Interviewer: What is the target?

Designer: A DUF4351 domain-containing protein from Chroococcales, an order of cyanobacteria; DUF marks a domain of unknown function.

Interviewer: Here are the sequences we start from.
Target: MLHQLPAIPETLWLRILGRGRIQKQAIDELEALPTSNPIRSITLELLYNLQQNLELSTEQDQDDQELVMRLKPLYQENKEKAVKEREANLIIRQLKRKIGEISSKLENQVRELSLEQLENLGEALLDFQSESDLRDWFTQQD
Starting binder, 65 residues: SEEEEEADIRRWFRRAIIMLKLYARRRGNERIMRLAEEIEREGANEETIEELNDVFNEILEEAQA
Where does the binder sit?

Designer: On a greasy patch of target helices, including W13, L14, L17, I42, L46 and L50. Acids fringe it, among them the target's E45, E59, D61 and D64, with the target's R19 and a loop at M1 to L5 nearby. The binder covers it with helix 1 and helix 3. Every structure and every effect we discuss is computed by a model; no experiment confirms any of it.

Interviewer: Gain, loss or no change from a mutant with L22→I, Y23→R and I59→K?

Designer: A large predicted loss, so the starting design remains the incumbent. On helix 1, L22 rests against the target's N49, and Y23 against the target's I42 and L46. On helix 3, I59 sits only near I42. The mutant has no clear predicted placement, so its contacts can't be read. Probably the two new charges suit this oily area poorly, though the three replacements can't be separated.

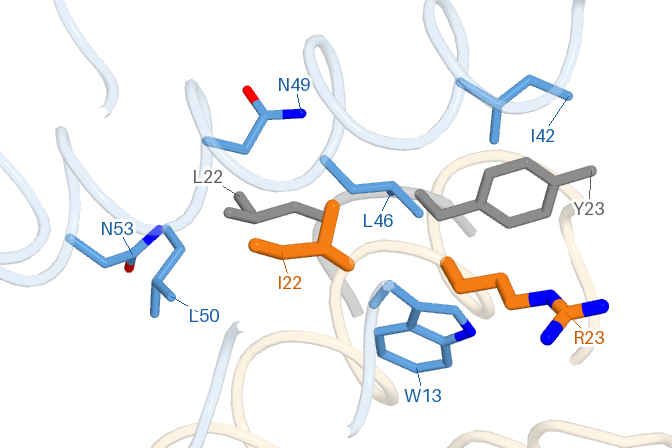
L22→I and Y23→R on the binder, old side chains gray and new ones orange, with the target's W13, I42, L46, N49, L50 and N53 in blue. The close-ups each come from a single predicted structure, whose polar contacts are dashed; a bond that most other predictions lack is treated as absent in the text.

Interviewer: Would D8→M, W12→M and R27→F together be a step backward for this binder?

Designer: No, a large step forward, by prediction. All three are on helix 1. D8 pairs with the target's R19 but also sits near the target's acidic D63; M8 lies against G18 and R19 instead. W12 touches the target's L2, L14 and L17 and hydrogen-bonds to backbone there; M12 keeps only L2 and L14. F27 gains a firm contact with the target's I42, where R27 is merely close. Swapping charge for grease beside I42 plausibly helps, but the credit is shared. The incumbent now carries M8, M12 and F27.

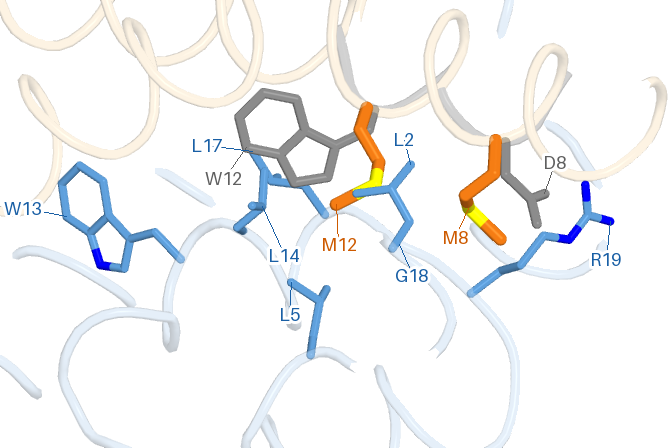
W12→M and D8→M on the binder, with the target's L2, L5, W13, L14, L17, G18 and R19.

Interviewer: Say we engineered R15→K and E50→A into the binder. Gain, loss, or no real change in binding?

Designer: A predicted loss, of moderate size. R15, on helix 1, lies along the target's L17, L50 and L54 and forms salt bridges with D61 and D64. K15 keeps the three leucines and D64 but drops D61. On helix 3, E50 loses its contact with the target's M1 when it becomes alanine. Less charge pairing may contribute, but either replacement could be responsible.

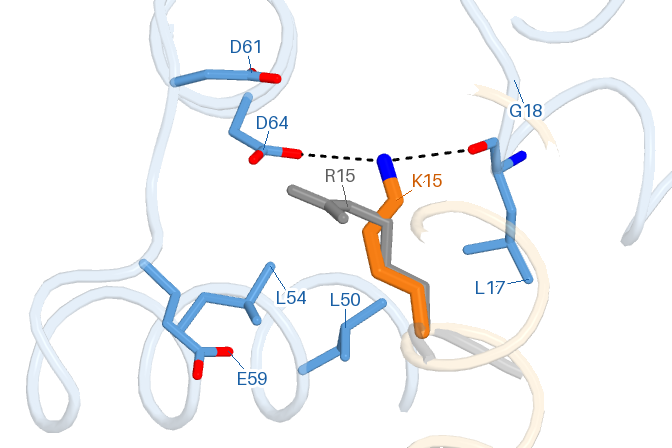
R15→K on the binder, with the target's L17, G18, L50, L54, E59, D61 and D64.

Interviewer: So if I introduce E5→F and R15→E, does binding go down?

Designer: Yes, it is predicted to drop sharply. E5, near the start of helix 1, hydrogen-bonds to the target's H3 in the incumbent, and R15 pairs with D61 and D64. The model finds no dependable position for this mutant. An acid at 15 would face the target's acids, so repulsion is a likely factor; the share due to F5 is unknown.

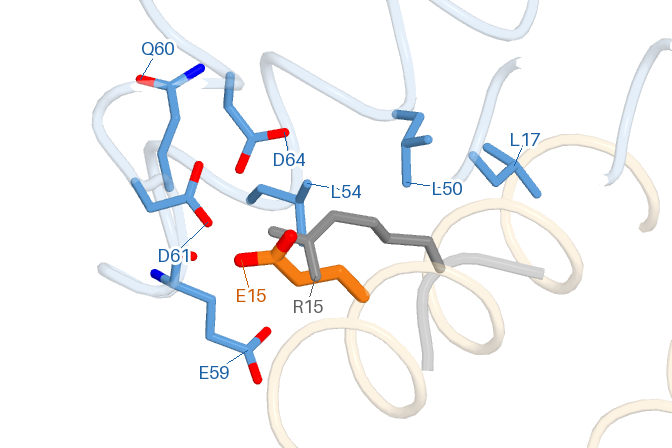
R15→E on the binder, laid onto the incumbent's pose, with the target's L17, L50, L54, E59, Q60, D61 and D64.

Interviewer: Gain, loss or no change from E5→R, R14→S and A16→G?

Designer: Loss, and a large one in the predictions. E5 gives up its bond to the target's H3, and R14 its salt bridge with the target's E59. A16, also on helix 1, is only near L17. The mutant's placement is too uncertain to show what replaces them. Serine has no charge to offer E59, which may matter, but three replacements arrive together.

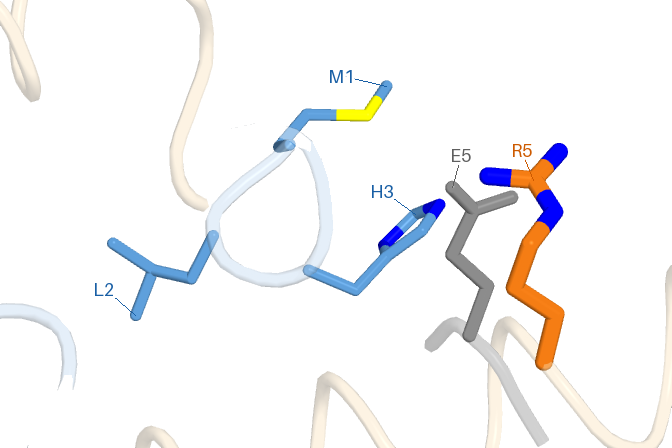
E5→R on the binder, with the target's M1, L2 and H3.

Interviewer: Would M19→I, R26→K and I49→W be a step backward?

Designer: Yes, the model expects weaker binding, by a moderate margin. On helix 1, M19 touches the target's W13, L17, L46 and L47; I19 reaches only L46 and L50. K26 keeps R26's salt bridge with the target's E45. On helix 3, W49 adds L2 to I49's contact with L14. The shorter, branched side chain at 19 perhaps covers the pocket less well, though the trio isn't separated.

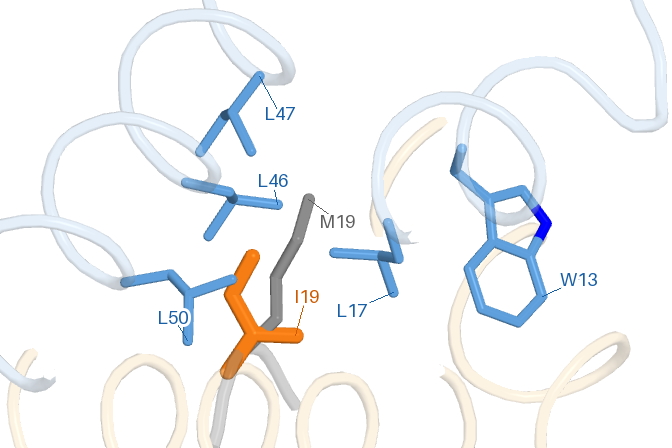
M19→I on the binder, with the target's W13, L17, L46, L47 and L50.

Interviewer: Say we engineered E5→Y and R26→K into the binder. Gain, loss, or no real change?

Designer: Loss, predicted to be large. The incumbent's E5 bonds to the target's H3, and its R26 pairs with the target's E45. Here the modelled complex is too unsure to interpret. Lysine retains the positive charge, and K26 holds that salt bridge in the previous mutant, so the loss of the acid at 5 is the likelier problem, not a proven one.

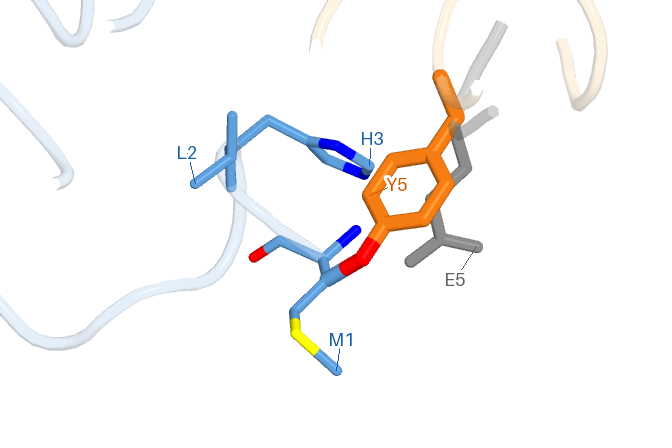
E5→Y on the binder, with the target's M1, L2 and H3.

Interviewer: So if I introduce R26→I and F27→L, does binding go down?

Designer: Yes, steeply, according to the model. These neighbors on helix 1 do different jobs: R26 pairs with the target's E45, while F27 lies against the target's I42. The mutant yields no trustworthy interface to compare. Isoleucine can't form a salt bridge, which is a plausible cause, but the leucine at 27 may share the blame.

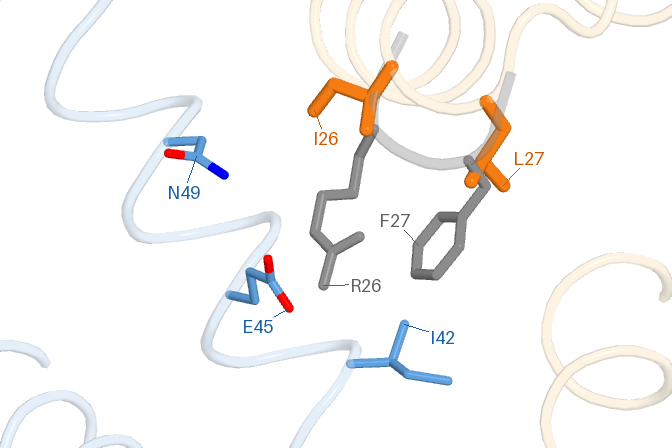
R26→I and F27→L on the binder, with the target's I42, E45 and N49.

Interviewer: Gain, loss or no change from R14→L and R15→Y?

Designer: A large predicted loss. R14 bridges to the target's E59; R15 bridges to D61 and D64 while lying along L17, L50 and L54. The mutant's pose is unreliable, so there are no new contacts to describe. Two positive charges vanish opposite target acids, a reasonable explanation for the pair but not for either alone.

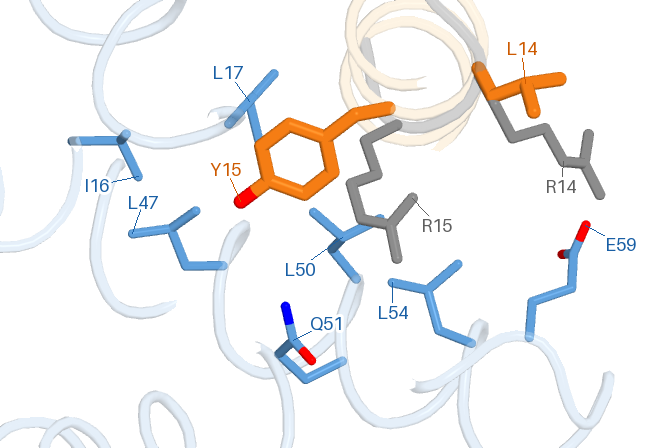
R15→Y and R14→L on the binder, laid onto the incumbent's pose, with the target's I16, L17, L47, L50, Q51, L54 and E59.

Interviewer: Would I9→Y and F56→L be a step backward for this binder?

Designer: Yes, binding is predicted to worsen greatly. Yet Y9, on helix 1, gains contacts: I9 touches only the target's L2, while Y9 adds H3 and L5 and hydrogen-bonds to the loop's backbone. On helix 3, F56 touches the target's W13 and L17, and L56 keeps only W13. Contacts from F27 to I42 and I49 to L14 also disappear. Losing the aromatic ring at 56 may outweigh the gains at 9, but that is a guess.

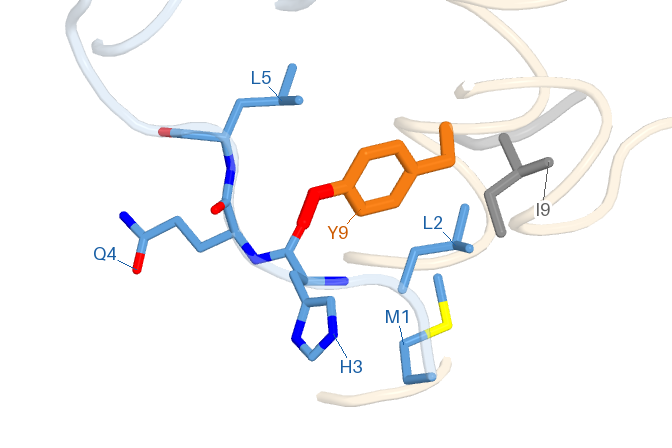
I9→Y on the binder, with the target's M1, L2, H3, Q4 and L5.

Interviewer: Say we engineered E5→D and A16→G into the binder. Gain, loss, or no real change in binding?

Designer: Gain, a clear one by prediction. The contacts don't explain it well. D5 gives up the hydrogen bond to the target's H3 and merely sits near L2 and H3; G16, like A16, is only close to L17. Elsewhere, R11 gains the target's G18 and F56 gains L14, while R15 loses D61 and M19 loses L47. Position 5 does stay acidic. D5 and G16 join the incumbent, with the credit undivided.

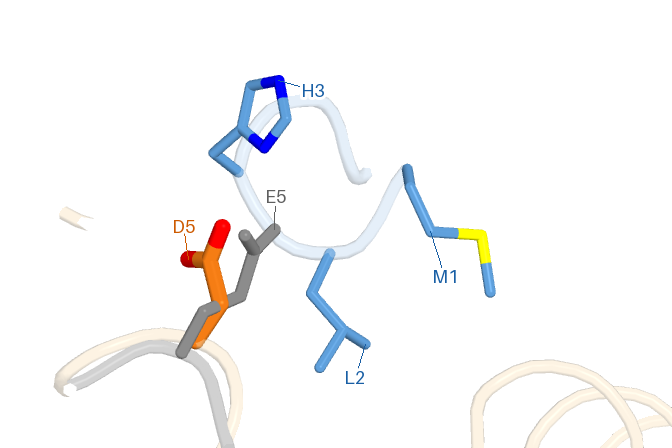
E5→D on the binder, with the target's M1, L2 and H3.

Interviewer: So if I introduce R14→Y and F56→L, does binding go down?

Designer: Yes, the model has it falling a long way. Y14 trades the salt bridge with the target's E59 for a contact with L54. L56 keeps W13 but loses the target's L14 and L17. M19 picks up L47 and L50, evidently not enough. A lost charge pair and a smaller, non-aromatic side chain are both plausible causes.

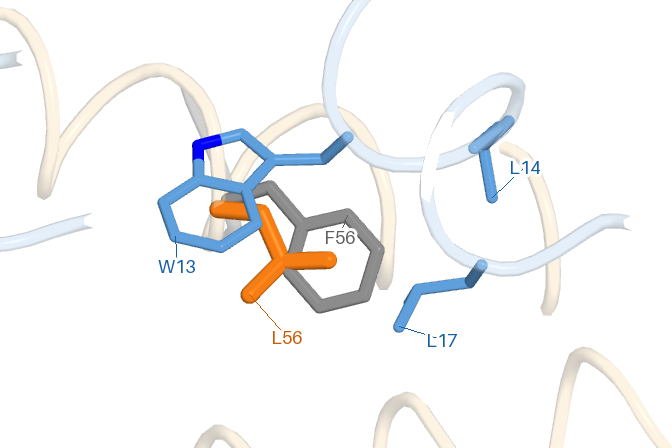
F56→L on the binder, with the target's W13, L14 and L17.

Interviewer: Gain, loss or no change from E50→L and F56→I?

Designer: Loss, moderate in the predictions. Position 50 has no steady target contact before or after. I56 keeps the target's W13 but loses L14 and L17, and contacts from L22, F27 and I59 thin out too. That points toward the missing ring at 56, without clearing L50.

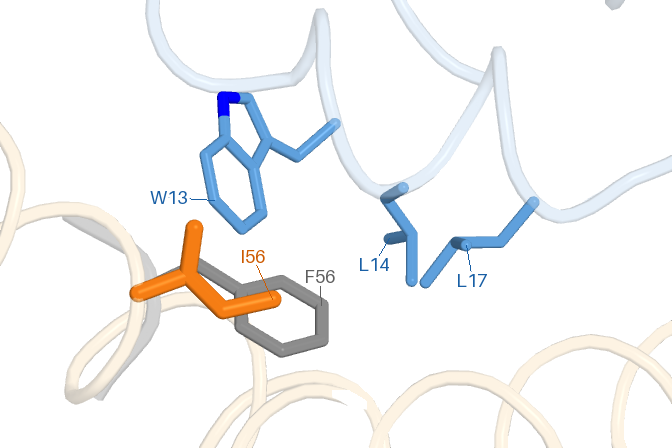
F56→I on the binder, with the target's W13, L14 and L17.

Interviewer: Would M12→H, R15→D and Y23→V be a step backward?

Designer: Yes, a large one, as modelled. M12 touches the target's L2, L14 and G18; R15 pairs with D64 and lies along three leucines; Y23 covers I42 and L46. No settled arrangement emerges for the mutant. An aspartate facing the target's acids is the obvious suspect, though all three sites change at once.

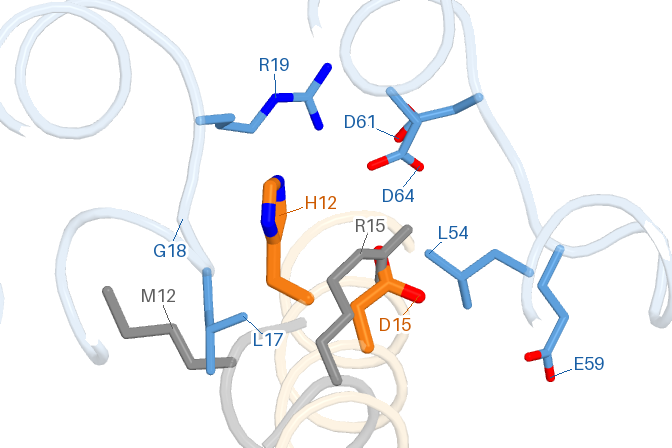
M12→H and R15→D on the binder, laid onto the incumbent's pose, with the target's L17, G18, R19, L54, E59, D61 and D64.

Interviewer: Say we engineered M12→I, R15→S and F56→W into the binder. Gain, loss, or no real change?

Designer: Loss, and a large one is expected. The incumbent has M12 on the target's L2, L14 and G18, R15 paired with D64, and F56 against W13, L14 and L17. The mutant's contacts can't be trusted. Serine removes the charge facing D64, one likely reason; tryptophan's extra bulk at 56 could be another.

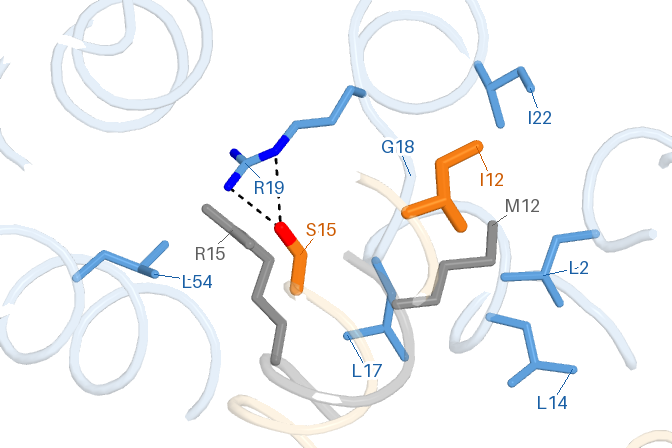
M12→I and R15→S on the binder, with the target's L2, L14, L17, G18, R19, I22 and L54.

Interviewer: So if I introduce M8→L and R11→Y, does binding go down?

Designer: Yes, far down, by prediction. M8 touches the target's L2, G18 and R19. R11 forms salt bridges with D61 and D64 and hydrogen-bonds to G18's backbone, despite lying near the like-charged R19. The mutant has no well-defined pose. Tyrosine can't replace those salt bridges, which probably hurts, but L8 isn't tested alone.

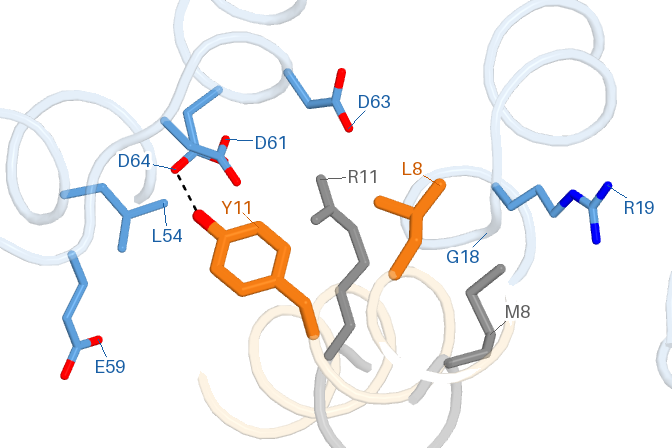
R11→Y and M8→L on the binder, with the target's G18, R19, L54, E59, D61, D63 and D64.

Interviewer: Gain, loss or no change from M12→L and R14→M?

Designer: A large loss, the model says. L12 keeps the target's L14 and gains L17 but gives up L2 and G18. M14 has no steady target contact, so the salt bridge with E59 is gone. M8 and R11 also lose G18. The missing charge at 14 is a fair suspect, with L12 possibly contributing.

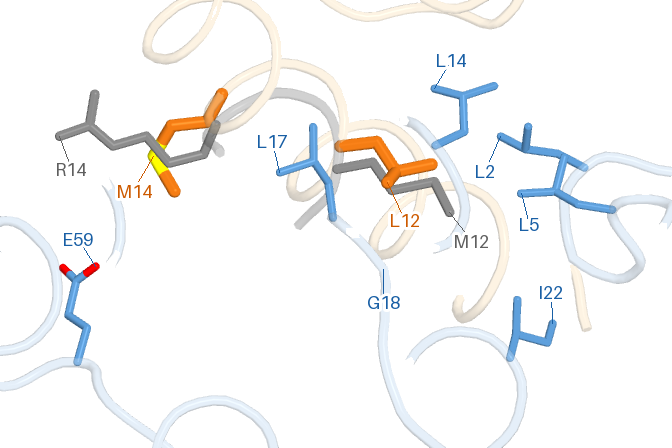
M12→L and R14→M on the binder, with the target's L2, L5, L14, L17, G18, I22 and E59.

Interviewer: Would R14→E, M19→V and E50→D be a step backward for this binder?

Designer: Yes, binding is predicted to be much worse. R14 pairs with the target's E59, M19 touches W13 and L46, and E50 has no steady contact. The mutant can't be placed with confidence. E14 would set an acid against an acid, and V19 is smaller than methionine; either could matter.

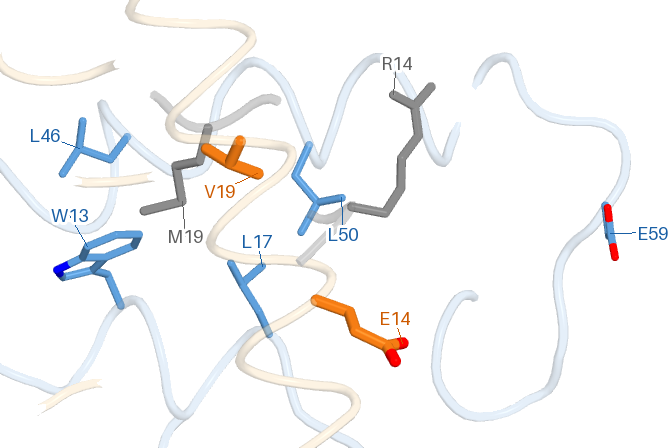
M19→V and R14→E on the binder, with the target's W13, L17, L46, L50 and E59.

Interviewer: Say we engineered I18→V and F56→Y into the binder. Gain, loss, or no real change in binding?

Designer: Loss, again large in the model. I18, on helix 1, touches the target's L50 and N53, and F56 covers W13, L14 and L17. The mutant offers no reliable contacts. Tyrosine keeps the ring but adds a polar hydroxyl in a greasy spot, a possible reason; V18 is slightly smaller and can't be excluded.

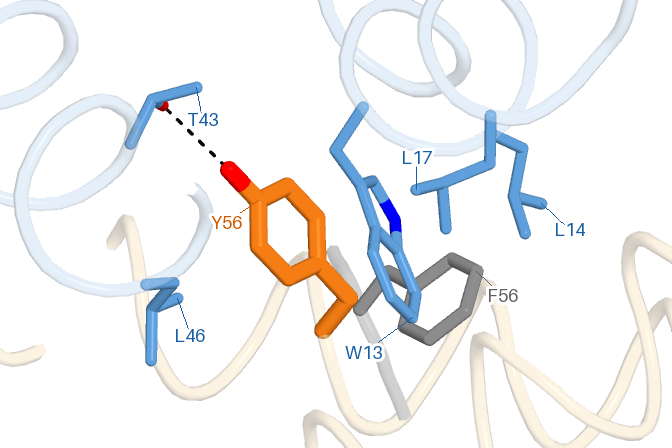
F56→Y on the binder, with the target's W13, L14, L17, T43 and L46.

Interviewer: Which design stands at the end?

Designer: The incumbent with D5, M8, M12, G16 and F27, predicted to bind far better than the starting design.
Final binder: SEEEDEAMIRRMFRRGIIMLKLYARRFGNERIMRLAEEIEREGANEETIEELNDVFNEILEEAQA

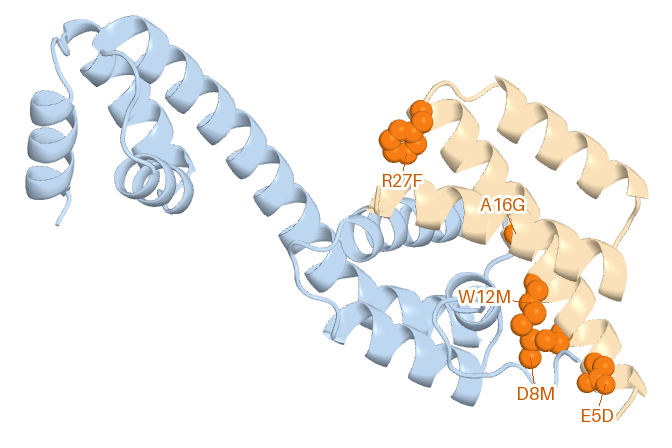
The whole final complex, target pale blue and binder pale orange, with the side chains that differ from the start as orange spheres.

Interviewer: So what does this target want from a binder?

Designer: The predictions favor a greasy core ringed by positive charge. On helix 3, F56 sits over the target's W13, L14 and L17; leucine, isoleucine, tryptophan and tyrosine all appear in losing mutants, always with company. On helix 1, methionine is favored at 8, 12 and 19, and phenylalanine at 27 beside the target's I42, with the same caution about shared changes.

Around that core, arginines at 11, 14, 15 and 26 face the target's acids. Avoid acidic or uncharged side chains at 14 and 15: every mutant carrying one loses heavily. Lysine at 15 comes with a milder loss, and lysine at 26 keeps its salt bridge, so charge seems to matter at both. Position 5 favors a small acid; arginine, phenylalanine and tyrosine there all accompany large losses.

N53 and N57 hydrogen-bond to the backbone of the target's E10 and are never varied, so keeping them is prudence, not a tested lesson. And Y9 is a warning: a mutant can gain contacts at one position and still be predicted to bind much worse.